# Mutating a minibinder against a fungal small secreted protein

The target, a small secreted protein from Dikarya or possibly one domain of it: MQLNSITLLVTLLATSAVAFPTYNKRATARSFAELSISDGTAGSAKADALAKLPIDMSDLAAVSADDLDTLKTERETAEAAETDAFNPAIEAASGDEATALQNGKIANKVLKLTFEVTALQVQQAQGDDVADKIAVEQKKLDTNIALDEKAAGEAMVSVDFSG

The starting binder: VNRDGLSPEERRAAARAEYLRLRAEAIRFFQDEVDEIRATKGGKEREVDIKKARMQLADDLKILERDLARQ

Co-folded model of the target and the binder:
């Protein structure tokens, strides 16, 4: 009875354990409070979302796997803020408060979609066949940019979200 | 009455036409997303993702309705 077979099994389990979960994702991703572009005055969400991108846009093929994962994680944070904080807050609000929250939600959709389109563009630069998906998500992004621009000058307000 | 060369009635018609165009586009994108989910996923994951897509469409349509109402 030799420990070599048991050692190989333990080595495989140790390798699997190190692969889950991906702690680099948690170590580098910003909170929603740091990401949010939804406080202030509506109408500049396109530029504000681009300024939040955590990668160098000048060479998408050179973006690291860790930076791409951060981009996707931050997109997920913005999406969770929409469903778990913006939507309930809007439902509970009325009048000017509901309008300002709605404007903040539209700006947050611009943020989320900017990050999604950018992640797909990185994947395309690195060999993935995603041109059709980029085209669809870009149209969704363009619609929300236009909605934000229609609200230009109006108050918008963000939400508290820690998820 | 003619700031953009349109009567009030023509402005309302143009706003409604744009709303209908964007609504149709959102529905088409939803249908394409559901078709992709059905083609690539199964079981509970498929069910969950279709429910999420349906909820997202409902939310997008509310946004467009509110935009139309503000015209």

Every structure and outcome here is a computational prediction, with no experimental measurement behind it.

Round 1. The binder's R66 rests against target Q102, its Q56 grazes target E82, K109 and K112, and its D32 has no lasting contact. Does the D32R/Q56G/R66E variant bind more tightly than the starting design? Result: No; predicted binding is far weaker. No reliable binding position emerges, so contacts cannot explain the loss.

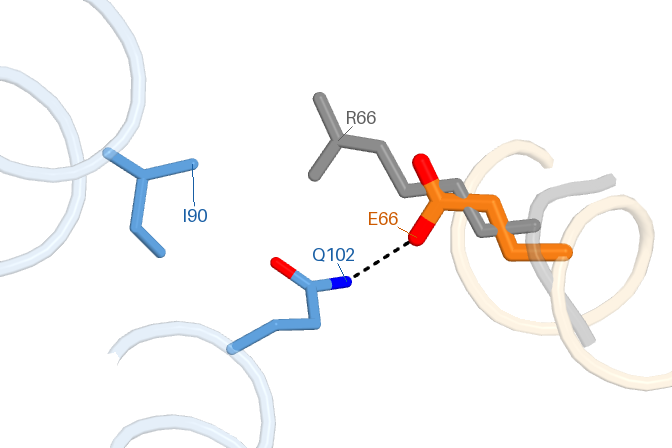
R66E near target I90 and Q102, with the old side chain gray, the new one orange and target residues blue. Here and below, any dashes link polar atoms that lie close in one sampled model; the text goes by what most predictions agree on, which may be fewer bonds.

Round 2. Binder D59 forms salt bridges with target K105 and K109, close to the target's similarly charged E82. Binder E33 brushes target K140, and binder R66 meets target Q102. Should we expect E33Q/D59W/R66N to boost binding? Result: No, expect a steep decline. The binder's placement becomes uncertain, and no single mutation can be blamed.

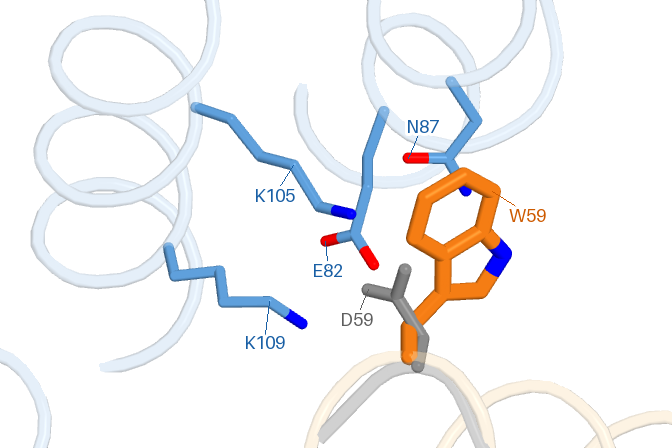
An overlay of D59W near target E82, N87, K105 and K109.

Round 3. On the binder's second helix, K52 and M55 lack steady partners, while Q56 only skims target E82, K109 and K112. Does K52R/M55E/Q56L undermine what the running best already does well? Result: No, it builds on it, with a large predicted gain, and becomes the running best. R52 forms salt bridges with target E76 and E79 despite the target's nearby R75, and both R52 and L56 pack against E79. E55 stays unengaged, while binder E25 now leans on target K139. Arginine's reach into an acidic patch and leucine's packing plausibly help, though neither is tested alone.

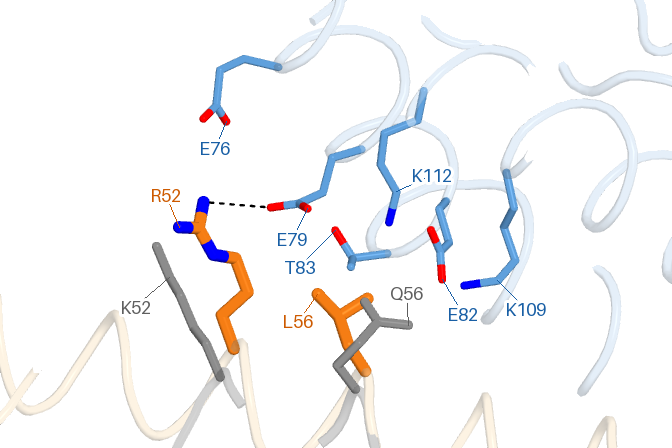
Q56L and K52R near target E76, E79, E82, T83, K109 and K112.

Round 4. Binder R52 pairs with target E76 and E79, and binder D59 now hydrogen-bonds to target N87 and pairs with target K105. True or false: the R52N/D59N variant binds less tightly than the running best. Result: True, it is predicted to bind far less tightly. The binder sits differently, and neither asparagine holds a contact, probably because neutral amides cannot replace the salt bridges.

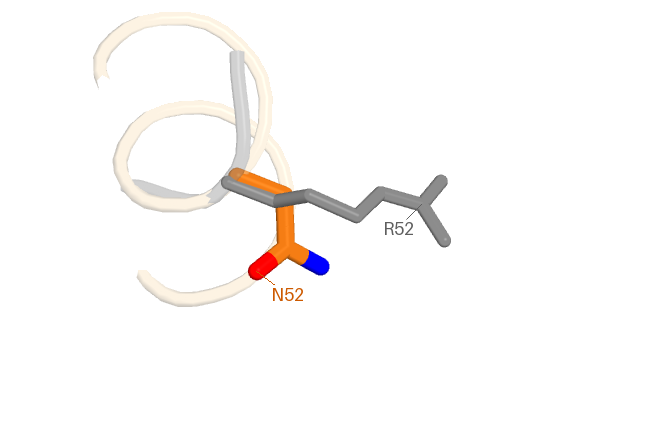
An overlay of R52N, with no target residue close enough to draw.

Round 5. Binder L22, on the first helix, packs against target T143. On the second, D60 pairs with target K109 and R66 touches target Q102. Does L22V/D60N/R66G bind more tightly than the running best? Result: No; computed binding is much weaker. The model finds no convincing arrangement. Reduced packing, a lost charge or a helix loosened by glycine could each contribute.

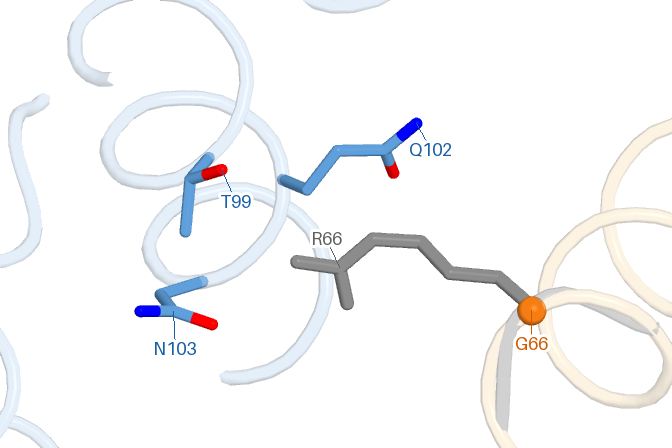
An overlay of R66G near target T99, Q102 and N103.

Round 6. Binder R70, late in the second helix, forms a salt bridge with target E154, while binder R21 has no steady partner. Should we expect R21E/R70L to boost binding? Result: No, expect a large decline. There is no dependable complex to inspect, but leucine cannot supply the charge that pairs with E154.

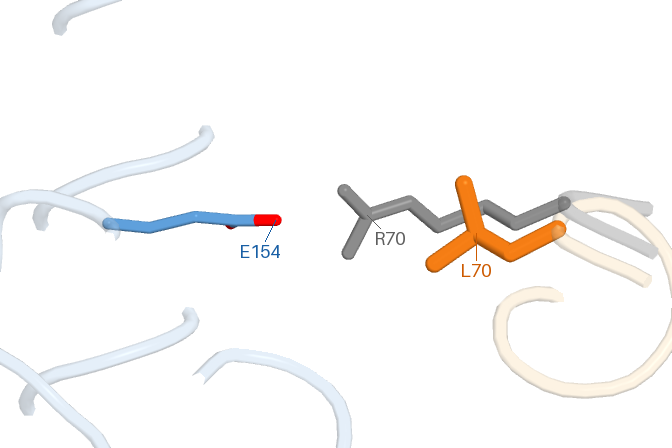
An overlay of R70L near target E154.

Round 7. Binder D59 engages target N87 and K105, binder D60 pairs with target K109, and binder L64 grazes target T143. Does D59H/D60E/L64T undermine the running best? Result: Yes, it badly undermines predicted binding. The variant has no settled position, which leaves the cause open. D60E keeps its charge, although the extra length might disturb the pairing.

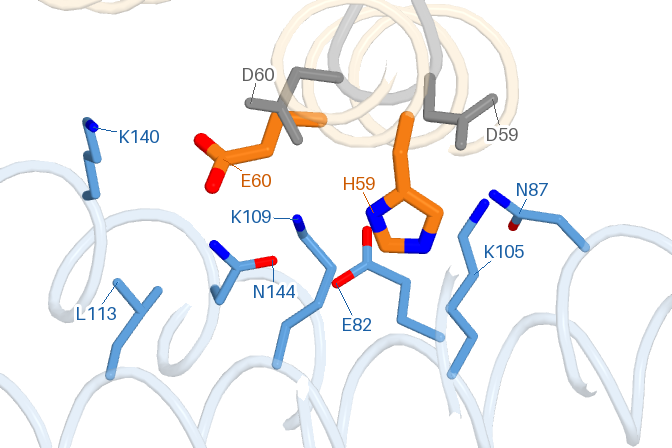
An overlay of D59H and D60E near target residues including E82, N87, K105 and K109.

Round 8. Binder R52 and D59 bridge to target E76/E79 and K105 respectively, and the binder's terminal Q71 brushes target K150. True or false: R52H/D59S/Q71W binds less tightly than the running best. Result: True, modelled binding is far weaker. The binder cannot be placed reliably. Histidine, shorter than arginine and mostly neutral, probably suits the acidic patch poorly.

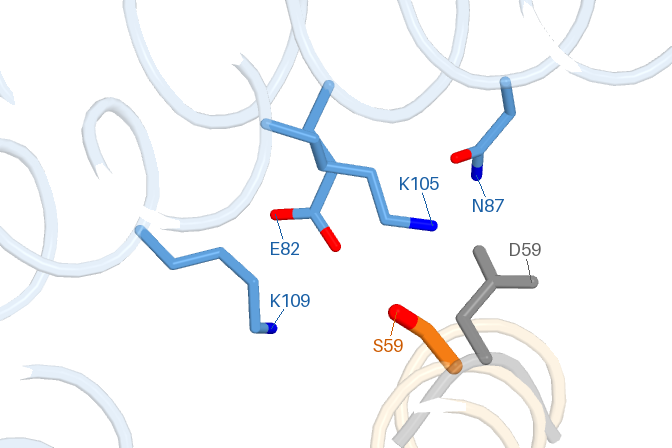
An overlay of D59S near target E82, N87, K105 and K109.

Round 9. Binder E25 pairs with target K139, binder D59 engages target N87 and K105, and binder I63 lies against target K105, I106 and K109. Does E25Q/D59G/I63V bind more tightly than the running best? Result: No, predicted binding is essentially unchanged, and the running best stays. Q25 only skims target K139 and T143. G59 makes a backbone hydrogen bond with target K105, and V63 makes one with target Q102 while keeping some packing. Binder K62 gains a salt bridge to target E91, though binder D60 nears the target's acidic E82. Gains may offset losses, and D59 appears dispensable in this setting.

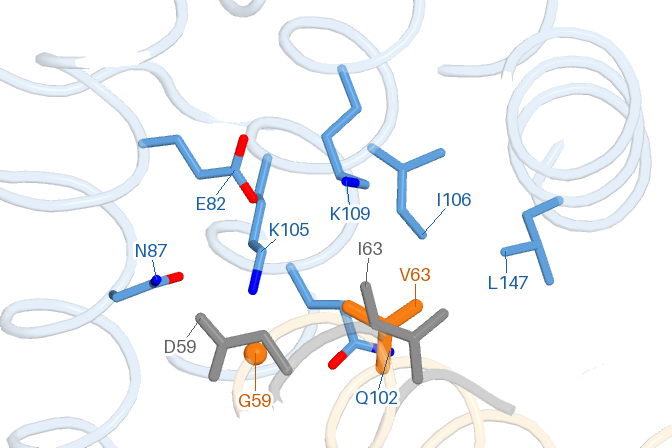
I63V and D59G near target residues including N87, Q102, K105, I106 and K109.

Round 10. Binder F29 nestles against target V136, K139 and K140. Binder D67 touches target L147 and pairs with target K150, while binder R21 is unengaged. Should we expect R21V/F29D/D67L to boost binding? Result: No, expect a sharp drop. No trustworthy complex forms in the model. Losing the ring that covers valine and the lysines' hydrocarbon stems may matter, as may losing the acid beside K150.

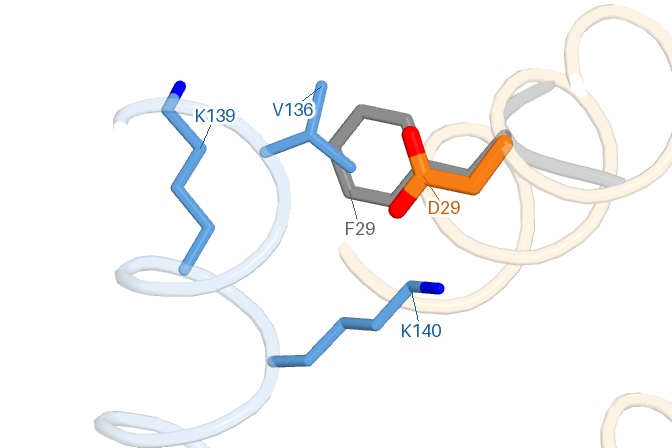
An overlay of F29D near target V136, K139 and K140.

Round 11. Binder D67 sits against target L147 and bridges to target K150, which binder Q71 lightly touches. Does D67W/Q71Y undermine what the running best does well? Result: Yes, predicted binding suffers greatly. The binder's position is unresolved, but two bulky aromatics seem a poor exchange for a compact charge pair.

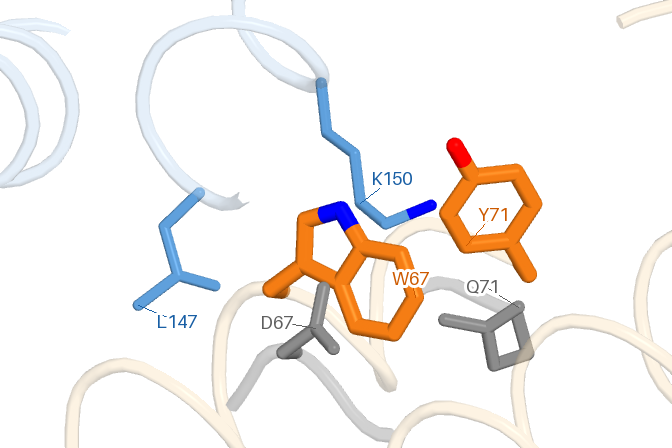
D67W and Q71Y near target L147 and K150.

Round 12. Binder E25 pairs with target K139, binder R52 pairs with target E76 and E79, and binder L64 skims target T143. True or false: E25R/R52W/L64F binds less tightly than the running best. Result: True, computed binding is much weaker. The binder adopts another orientation: R25 meets target A80, D84 and G163, W52 lies on target K133 and V136, and F64 touches target E76. Breaking charge pairs on both helices likely disfavors the earlier arrangement.

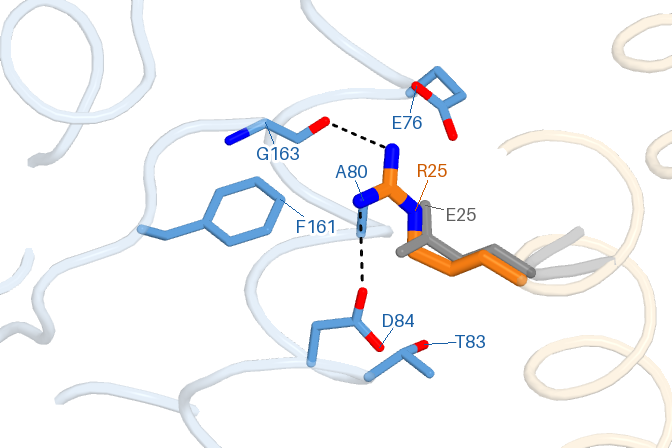
An overlay of E25R near target residues including A80, D84 and G163.

Round 13. Binder F29 covers target V136, K139 and K140, binder R52 holds target E76 and E79, and binder I63 rests on target K105, I106 and K109. Does F29W/R52N/I63Y bind more tightly than the running best? Result: No; predicted binding is far weaker. With no clear placement, crowding by the larger rings and loss of the arginine both remain possible causes.

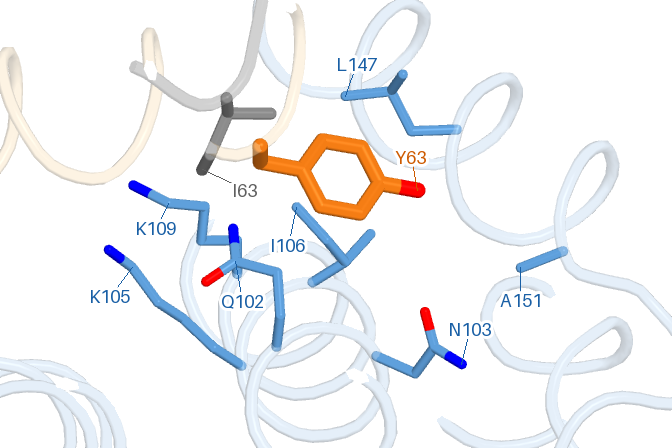
I63Y near target residues including Q102, K105, I106 and K109.

Round 14. Binder R52 bridges to target E76 and E79, binder I63 contacts target K105, I106 and K109, and binder Q71 grazes target K150. Should we expect R52H/I63E/Q71N to boost binding? Result: No, expect a large decline. The complex is too uncertain to read. An acid near two lysines looks reasonable, but any benefit could be masked by losing R52.

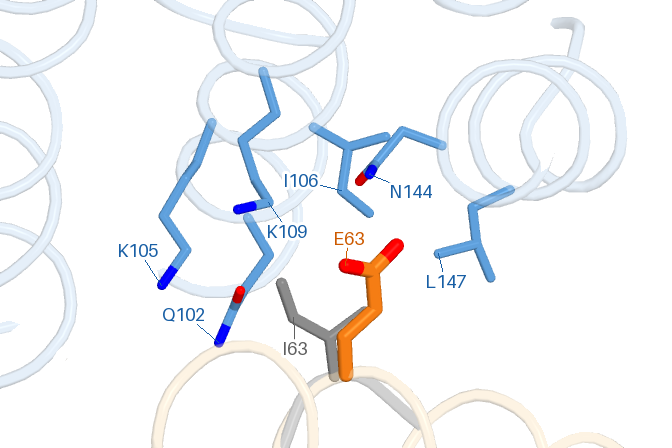
An overlay of I63E near target residues including Q102, K105, I106 and K109.

Round 15. Binder R21 has no lasting contact, and binder I63 packs against target K105, I106 and K109. Does R21E/I63D undermine the running best? Result: No, it builds on it, improving predicted binding, and becomes the running best. D63 still packs against target K105 and I106, and adds salt bridges to both lysines and a hydrogen bond to target Q102. Binder E18 and K62 gain salt bridges to target K150 and E91 respectively, while binder D60 approaches target E82. Matching the lysines' charge is the likeliest explanation, although E21, which has no steady contact, could help indirectly.

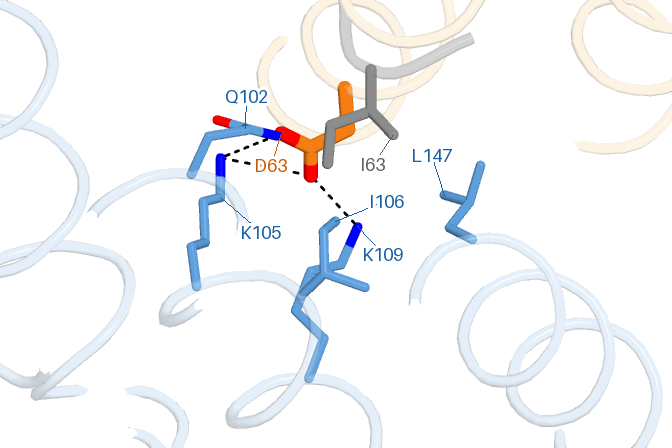
I63D near target Q102, K105, I106, K109 and L147.

Round 16. Binder F29 lies across target V136, K139 and K140, and binder D60 pairs with target K109 near target E82. True or false: F29L/D60E binds less tightly than the running best. Result: True, it is predicted to bind far less tightly. No reliable arrangement emerges. The mutations preserve hydrophobicity and charge, so shape probably matters at one or both positions.

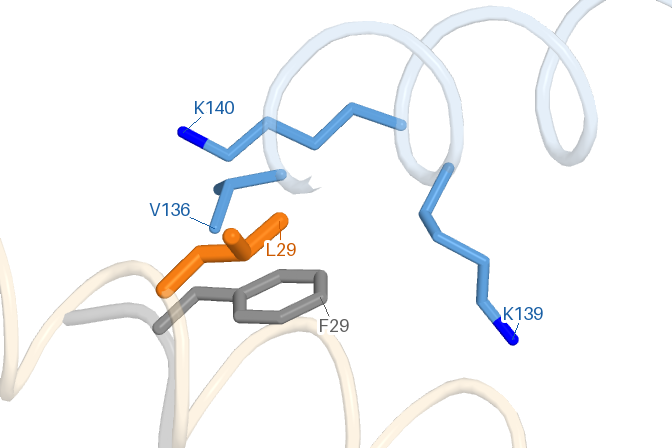
An overlay of F29L near target V136, K139 and K140.

The best design overall carries R21E/K52R/M55E/Q56L/I63D. Its interface is confidently modelled, and it is predicted to bind far better than the start.

Its sequence: VNRDGLSPEERRAAARAEYLELRAEAIRFFQDEVDEIRATKGGKEREVDIKRARELLADDLKDLERDLARQ

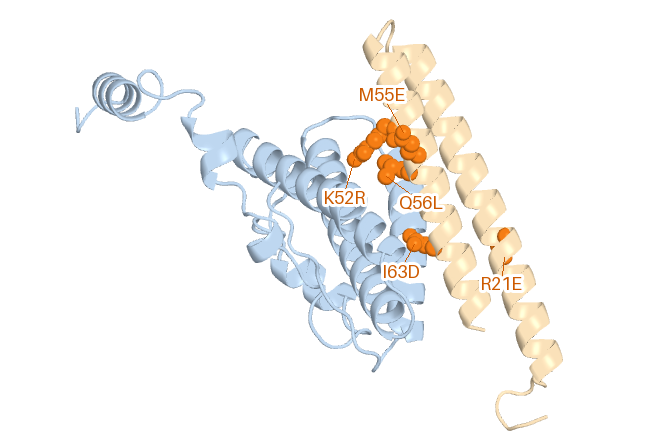
The final complex, with the target pale blue, the binder pale orange and side chains that differ from the start as orange spheres.

The predictions favor a binder whose charges complement this target patch by patch. On the binder's second helix, that means aspartates at 60, 63 and 67 for target K109, K105 and K150, and positive R52, K62 and R70 for target E79, E91 and E154. Binder L56 adds packing against target E79, and binder R66 against target Q102. On the first helix, they favor aromatic F29 over target V136, K139 and K140 and hydrophobic L22 against target T143, with the binder's E18, E25 and E36 pairing with target K150, K139 and K133.

The predictions argue against replacing binder F29, R52, D60, R66, D67 or R70, even conservatively at 29 and 60. Every variant that does so fares far worse, though each carries other mutations too. Binder position 63 accepts valine and appears to prefer aspartate, while glutamate and tyrosine there are seen only alongside the loss of R52, so their own effects remain unknown.